The starting design is a nanobody modelled against a NUDIX hydrolase from Actinomycetes, where it lies across a helix and the neighbouring loops.

Target: MSIVDDLQLEGAPEKEFNPGVAGRLPRKRIAAGALIRNRGGEILFVVPNYKPGLDIPGGIAEEGEQPKAACIREVAEETGLALPVGDLLVVDWVPRHGVWGDAVMFIFDGGEIGTIPGSGNIDPELDGLVMLSLADASYQLRPSMVRRLSVAIDAAETGRTIYAEFGRPV

Starting nanobody: EVQLVESGGGLVQPGRSLTLSCAASGFTLSSMGVGWYRQAPGKQRELVAAIVDGLLLYADSVKGRFTISRDNAKNSIYLQMNSLRPEDTALYYCAAIGKRTFLSYWGQGTQVTVSS

All structures and binding changes described here are computed, and none has been checked by measurement. Numbering runs sequentially along each chain and follows no antibody scheme.

In the binder's CDR2, V52 rests on target I72, A82 and P84, while L55 and L57 cover the target helix at A69, I72 and R73. In CDR3, K99 meets target P84, and T101 and F102 form main-chain hydrogen bonds with target E112. Framework residues Y37 and Q44 add hydrogen bonds to target G80, S119 and G120. Each step mutates the best design so far, called the parent.

Given I97->L + T101->H, the first variant is expected to bind about as well as the parent. Binder I97 only grazes target L81 through P84, whereas leucine settles against L81. Binder H101 lies on target E112 and I113 but lacks threonine's hydrogen bonds to them. Gain and loss may cancel, and neither mutation is kept.

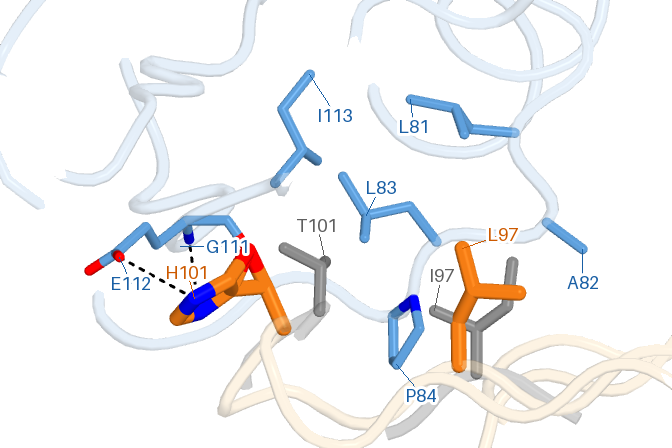
I97->L + T101->H is shown near target L81, P84, E112 and I113, with old side chains gray, new ones orange and target residues blue. Each close-up shows one of several predicted models, with close polar atoms joined by dashes; the discussion ignores those that don't recur across predictions.

Per the model, I97->W probably impairs recognition. Isoleucine sits lightly against the target's L81 to P84 loop, but with tryptophan the binder cannot be placed reliably. The rigid indole may be too large for this space, and the parent stays.

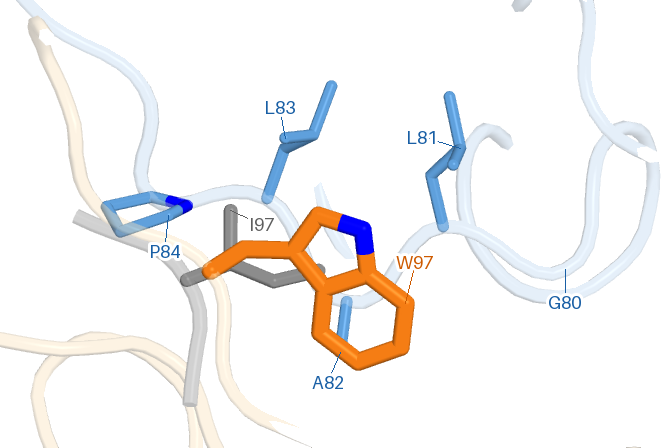
I97->W is shown beside target G80 through P84.

For L55->W, the predicted binding outlook is neutral. Tryptophan keeps leucine's contacts with target A69 and I72 and reaches K68, while binder F102 picks up target G114. The added contact brings no evident benefit, so leucine remains.

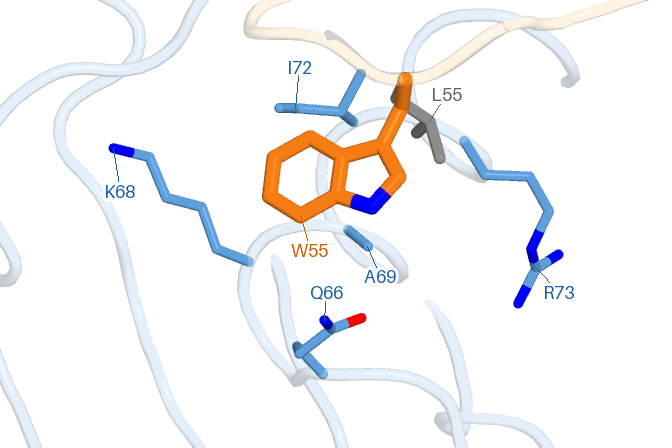
L55->W is shown with target K68, A69 and I72.

With K99->T, binding is expected to roughly equal the parent's. The lysine touches target P84 and holds its positive charge near target K68. Threonine removes that pairing, keeps P84, and adds target L83, G110 and a main-chain hydrogen bond with E112. These contacts do not explain the lack of gain, and the mutation is dropped.

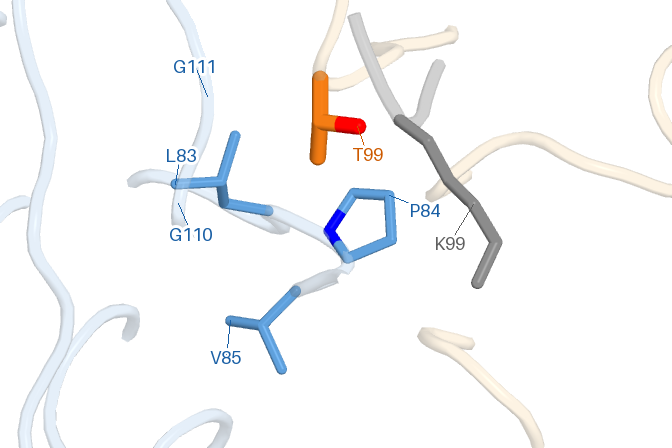
K99->T is shown with target L83, P84 and G110.

The model suggests that L55->I + G98->L severely impairs recognition. In the parent, L55 covers target A69 and I72, and G98 skims target P84. The variant has no dependable pose and is discarded, with the two mutations' effects unresolved.

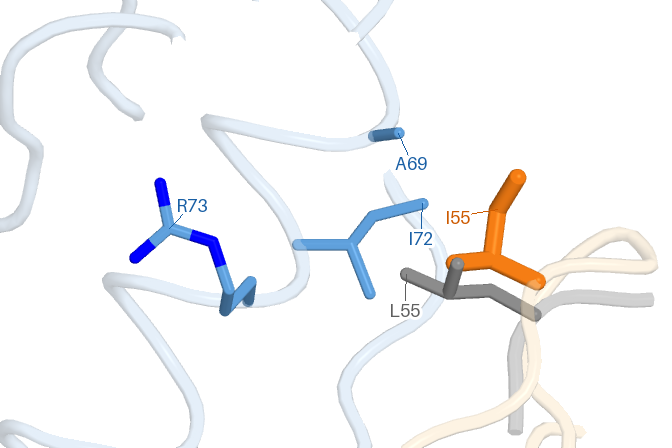
L55->I is shown with target A69, I72 and R73.

The computed outlook for L55->I + T101->R is little change. Binder I55 retains target A69 but loses I72, and binder R101 gives up threonine's contacts with target L83, E112 and I113 without finding a stable partner. The parent stays. Tolerance of isoleucine here points to G98->L as the likelier cause of the previous loss.

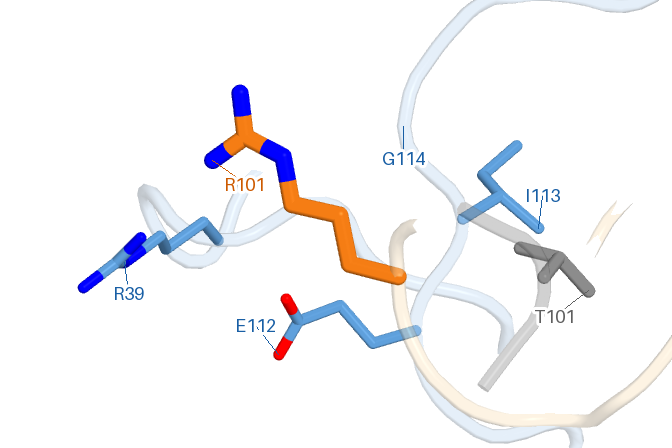
T101->R is shown near target R39, E112 and I113, with the old binder laid onto the new pose.

Given L55->E + T101->F, the variant is expected to fall far short of the parent. No reliable pose emerges. Glutamate brings a charge to where leucine covered nonpolar target A69 and I72, and phenylalanine lacks the hydroxyl that bonded to the target backbone at E112 and I113. Either could be costly, and neither is kept.

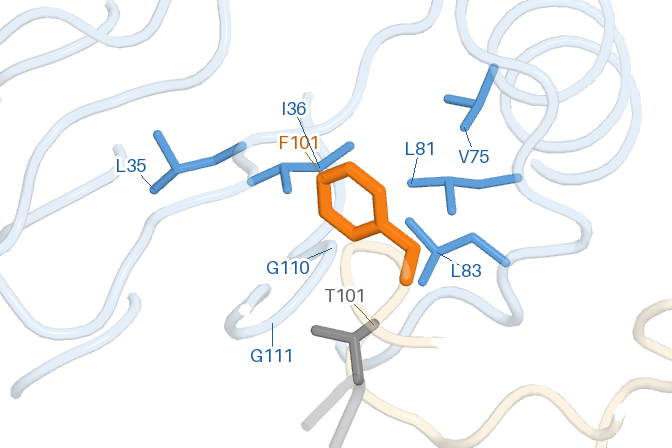
T101->F is shown near target L81, L83 and G110, with the variant laid onto the parent's pose.

According to the model, G98->N probably weakens recognition. Glycine makes only glancing contact with target P84, yet asparagine leaves the binding mode uncertain. CDR3 may need glycine's small size or backbone freedom, and the parent is retained.

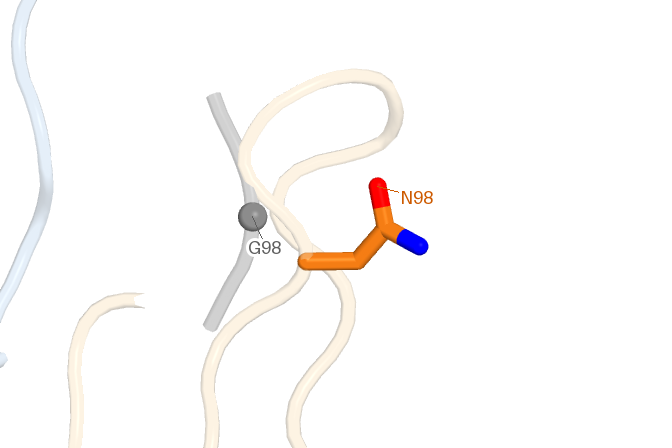
G98->N is shown with no target residue close enough to draw.

For I97->W + K99->W, the predicted outlook is strongly negative. Two bulky rings replace side chains that both lie by target P84, and no trustworthy pose results. The loss exceeds that of I97->W alone, suggesting that the second ring adds to the crowding. Both are rejected.

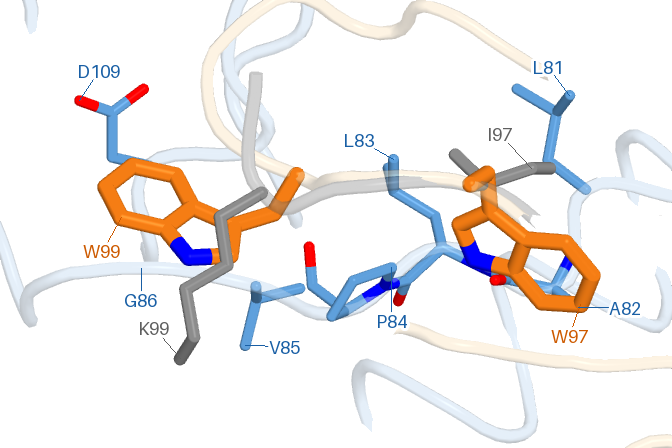
I97->W + K99->W is shown along target L81 through G86, with the variant laid onto the parent's pose.

With G98->D + T101->F, binding is expected to be much weaker than the parent's. The binder loses its flexible glycine beside target P84 and its hydroxyl beside target E112 and I113, and the new contacts cannot be assigned. Neither mutation is isolated, and the pair is dropped.

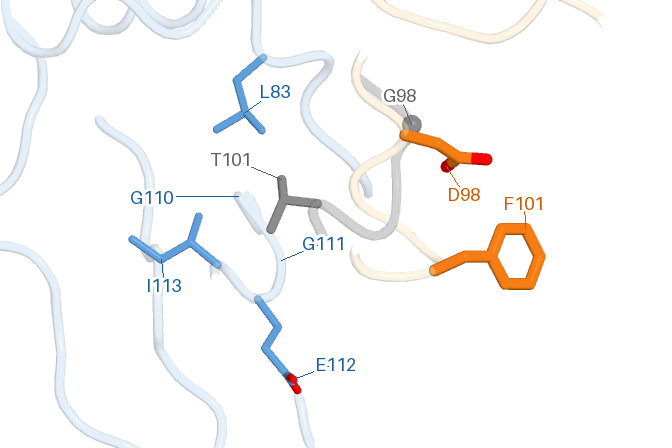
G98->D + T101->F is shown near target L83, E112 and I113, with the variant laid onto the parent's pose.

Per the model, G98->H probably impairs recognition. Glycine's light touch on target P84 again gives way to an unsettled complex. That histidine and asparagine fare alike suggests the difficulty lies in having a side chain here, so glycine stays.

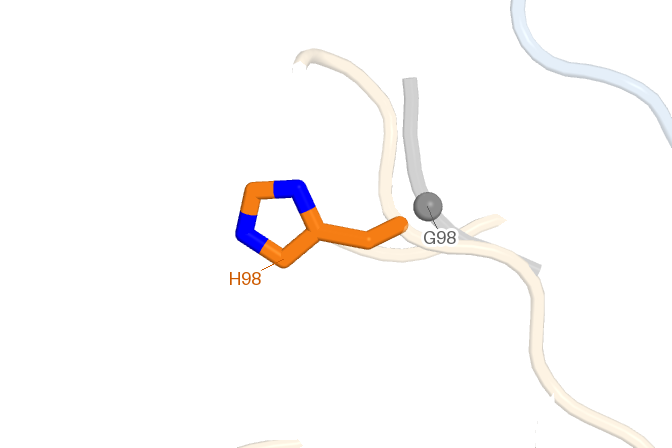
G98->H is shown without target residues, none being near enough.

The computed outlook for D53->Q is strongly positive. Aspartate only brushes target K68, I72, P84 and V85. Glutamine, neutral and one methylene longer, lies against I72 and P84 and hydrogen-bonds to the V85 backbone. It plausibly suits this nonpolar patch better than a carboxylate, which is costly to strip of water. This variant becomes the parent.

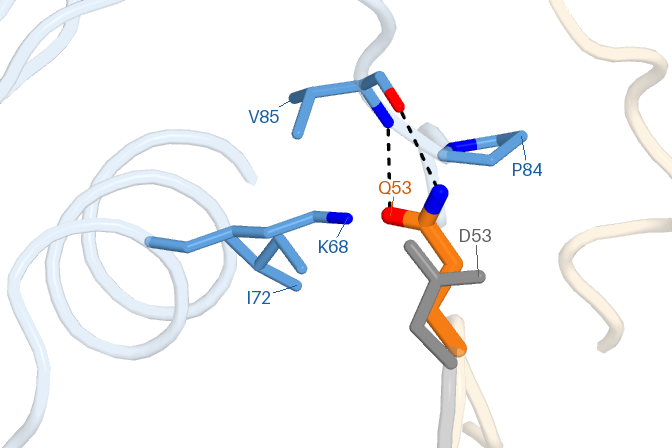
D53->Q is shown with target K68, I72, P84 and V85.

Given V52->T, the variant is expected to bind far less well than the new parent. Valine nestles among target I72, A82, L83 and P84, while threonine yields no reliable pose. The two are nearly the same shape, so the likely cost is a hydroxyl in nonpolar surroundings. Valine is kept.

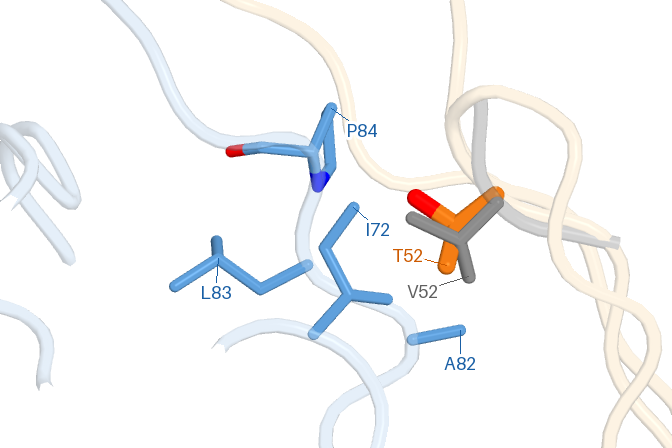
V52->T is shown with target I72, A82, L83 and P84, the variant laid onto the parent's pose.

The model indicates that I97->M + F102->E probably enhances recognition. In this parent I97 rests on target L81, A82 and P84, and flexible methionine keeps the first two. Binder F102 lies against target R39, E112 and I113, whereas glutamate scarcely reaches E112. The reduced contact does not explain the gain, and both mutations pass together into the new parent.

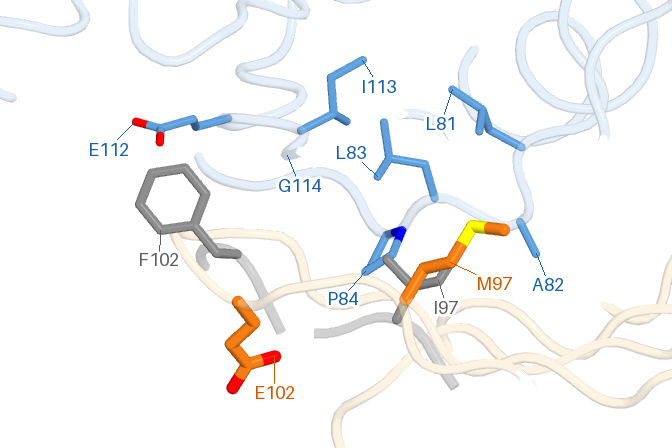
I97->M + F102->E is shown with target L81, A82, E112 and I113.

For V52->T in this background, the predicted outlook is sharply negative. Valine's fit against target I72, A82 and P84 is again replaced by an uncertain pose. The repeat supports a need for nonpolar contact here, and the parent stands.

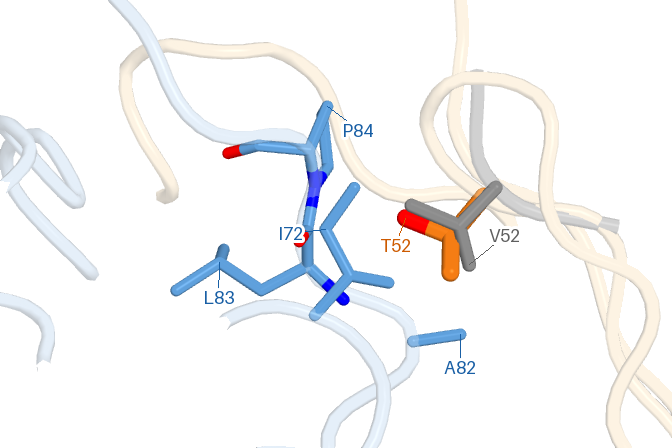
V52->T is shown near target I72, A82 and P84, with the variant overlaid on the parent's pose.

With V52->I + G98->L, binding is expected to fall short of the parent's. Isoleucine meets target I72, A82 and P84 as valine does, and leucine, like glycine, only skims target L83 and P84. The contacts leave the loss unexplained, although it agrees with the other replacements of binder G98. Neither mutation is kept.

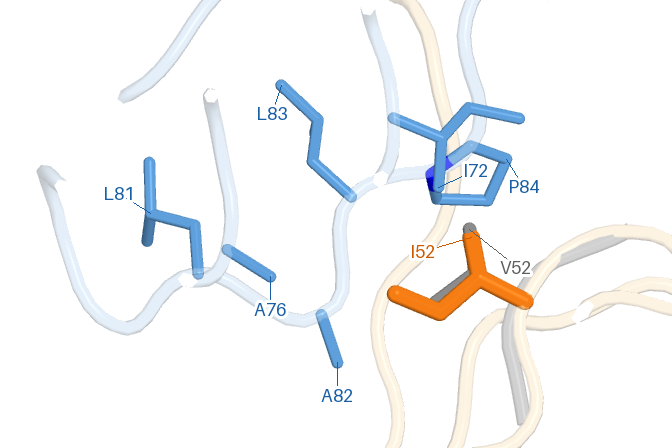
V52->I is shown with target I72, A76, A82 and P84.

Per the model, A50->L + L103->F probably impairs recognition greatly. Binder L50 presses on target A82, which alanine hardly reaches, and binder Q53 gains packing against target V85. Binder position 103 has no lasting target contact in either form. The contacts do not account for the loss, and the pair is discarded.

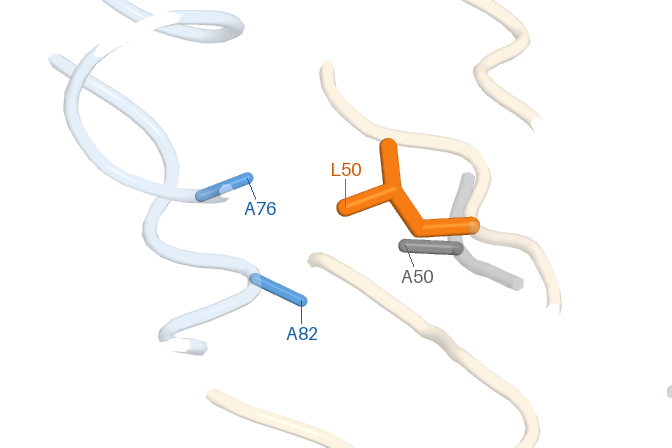
A50->L is shown with target A76 and A82.

The computed outlook for K99->R + T101->S is positive. In this parent, K99 and T101 make only faint contact with the target. Arginine lies along target P84, V85 and G86, and serine sits against target E112 and I113, hydrogen-bonding to the E112 side chain. Both also form main-chain hydrogen bonds with E112. Together they appear to secure CDR3, and both are kept.

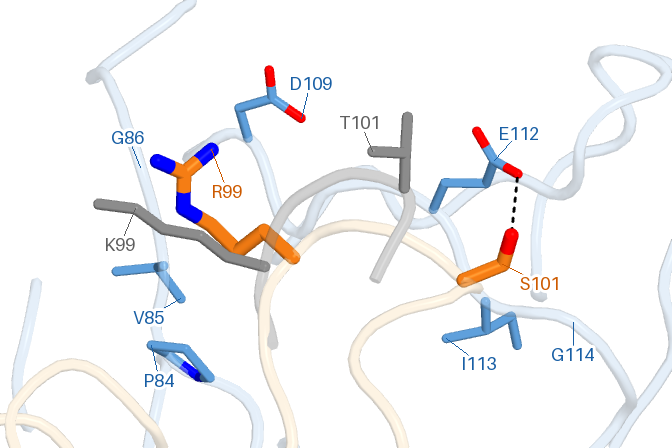
K99->R + T101->S is shown with target P84, V85, G86, E112 and I113.

The best design of the series carries D53->Q + I97->M + K99->R + T101->S + F102->E. Its interface is modelled with confidence, and it is predicted to bind far better than the start.

Final nanobody: EVQLVESGGGLVQPGRSLTLSCAASGFTLSSMGVGWYRQAPGKQRELVAAIVQGLLLYADSVKGRFTISRDNAKNSIYLQMNSLRPEDTALYYCAAMGRRSELSYWGQGTQVTVSS

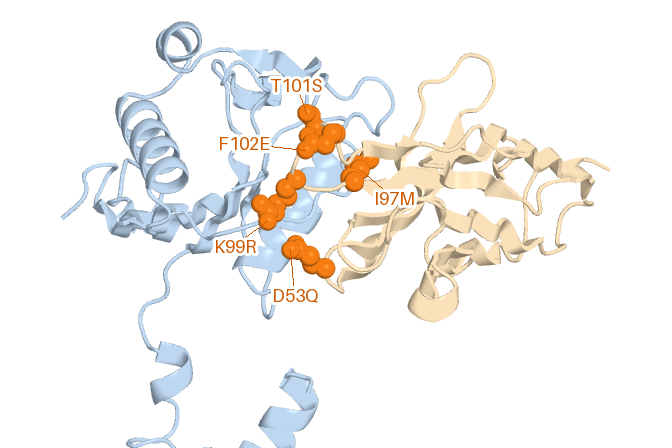
The final complex is shown with the target pale blue, the binder pale orange and side chains that differ from the start as orange spheres.

The predictions favor a binder that covers the target's nonpolar patch at I72, L81, A82 and P84 and hydrogen-bonds to the backbone around it. In CDR2, that means nonpolar V52 and the long, neutral amide of Q53, the only single mutation to give a gain, with L55 and L57 on the target helix. In CDR3, they favor flexible M97 on target L81 and A82, introduced with E102, and long R99 with small, polar S101 at target E112, though each pair's members are not assessed separately. Framework Y37 and L47 complete the interface at target G80 and N121.

The predictions disfavor a hydroxyl at binder position 52, tryptophan at 97 and every tested replacement of G98. Glutamate at 55, phenylalanine at 101 and A50->L + L103->F also warrant caution, on evidence from paired mutations only. Binder position 55 tolerates other hydrophobic side chains, but extra contact alone does not ensure better predicted binding.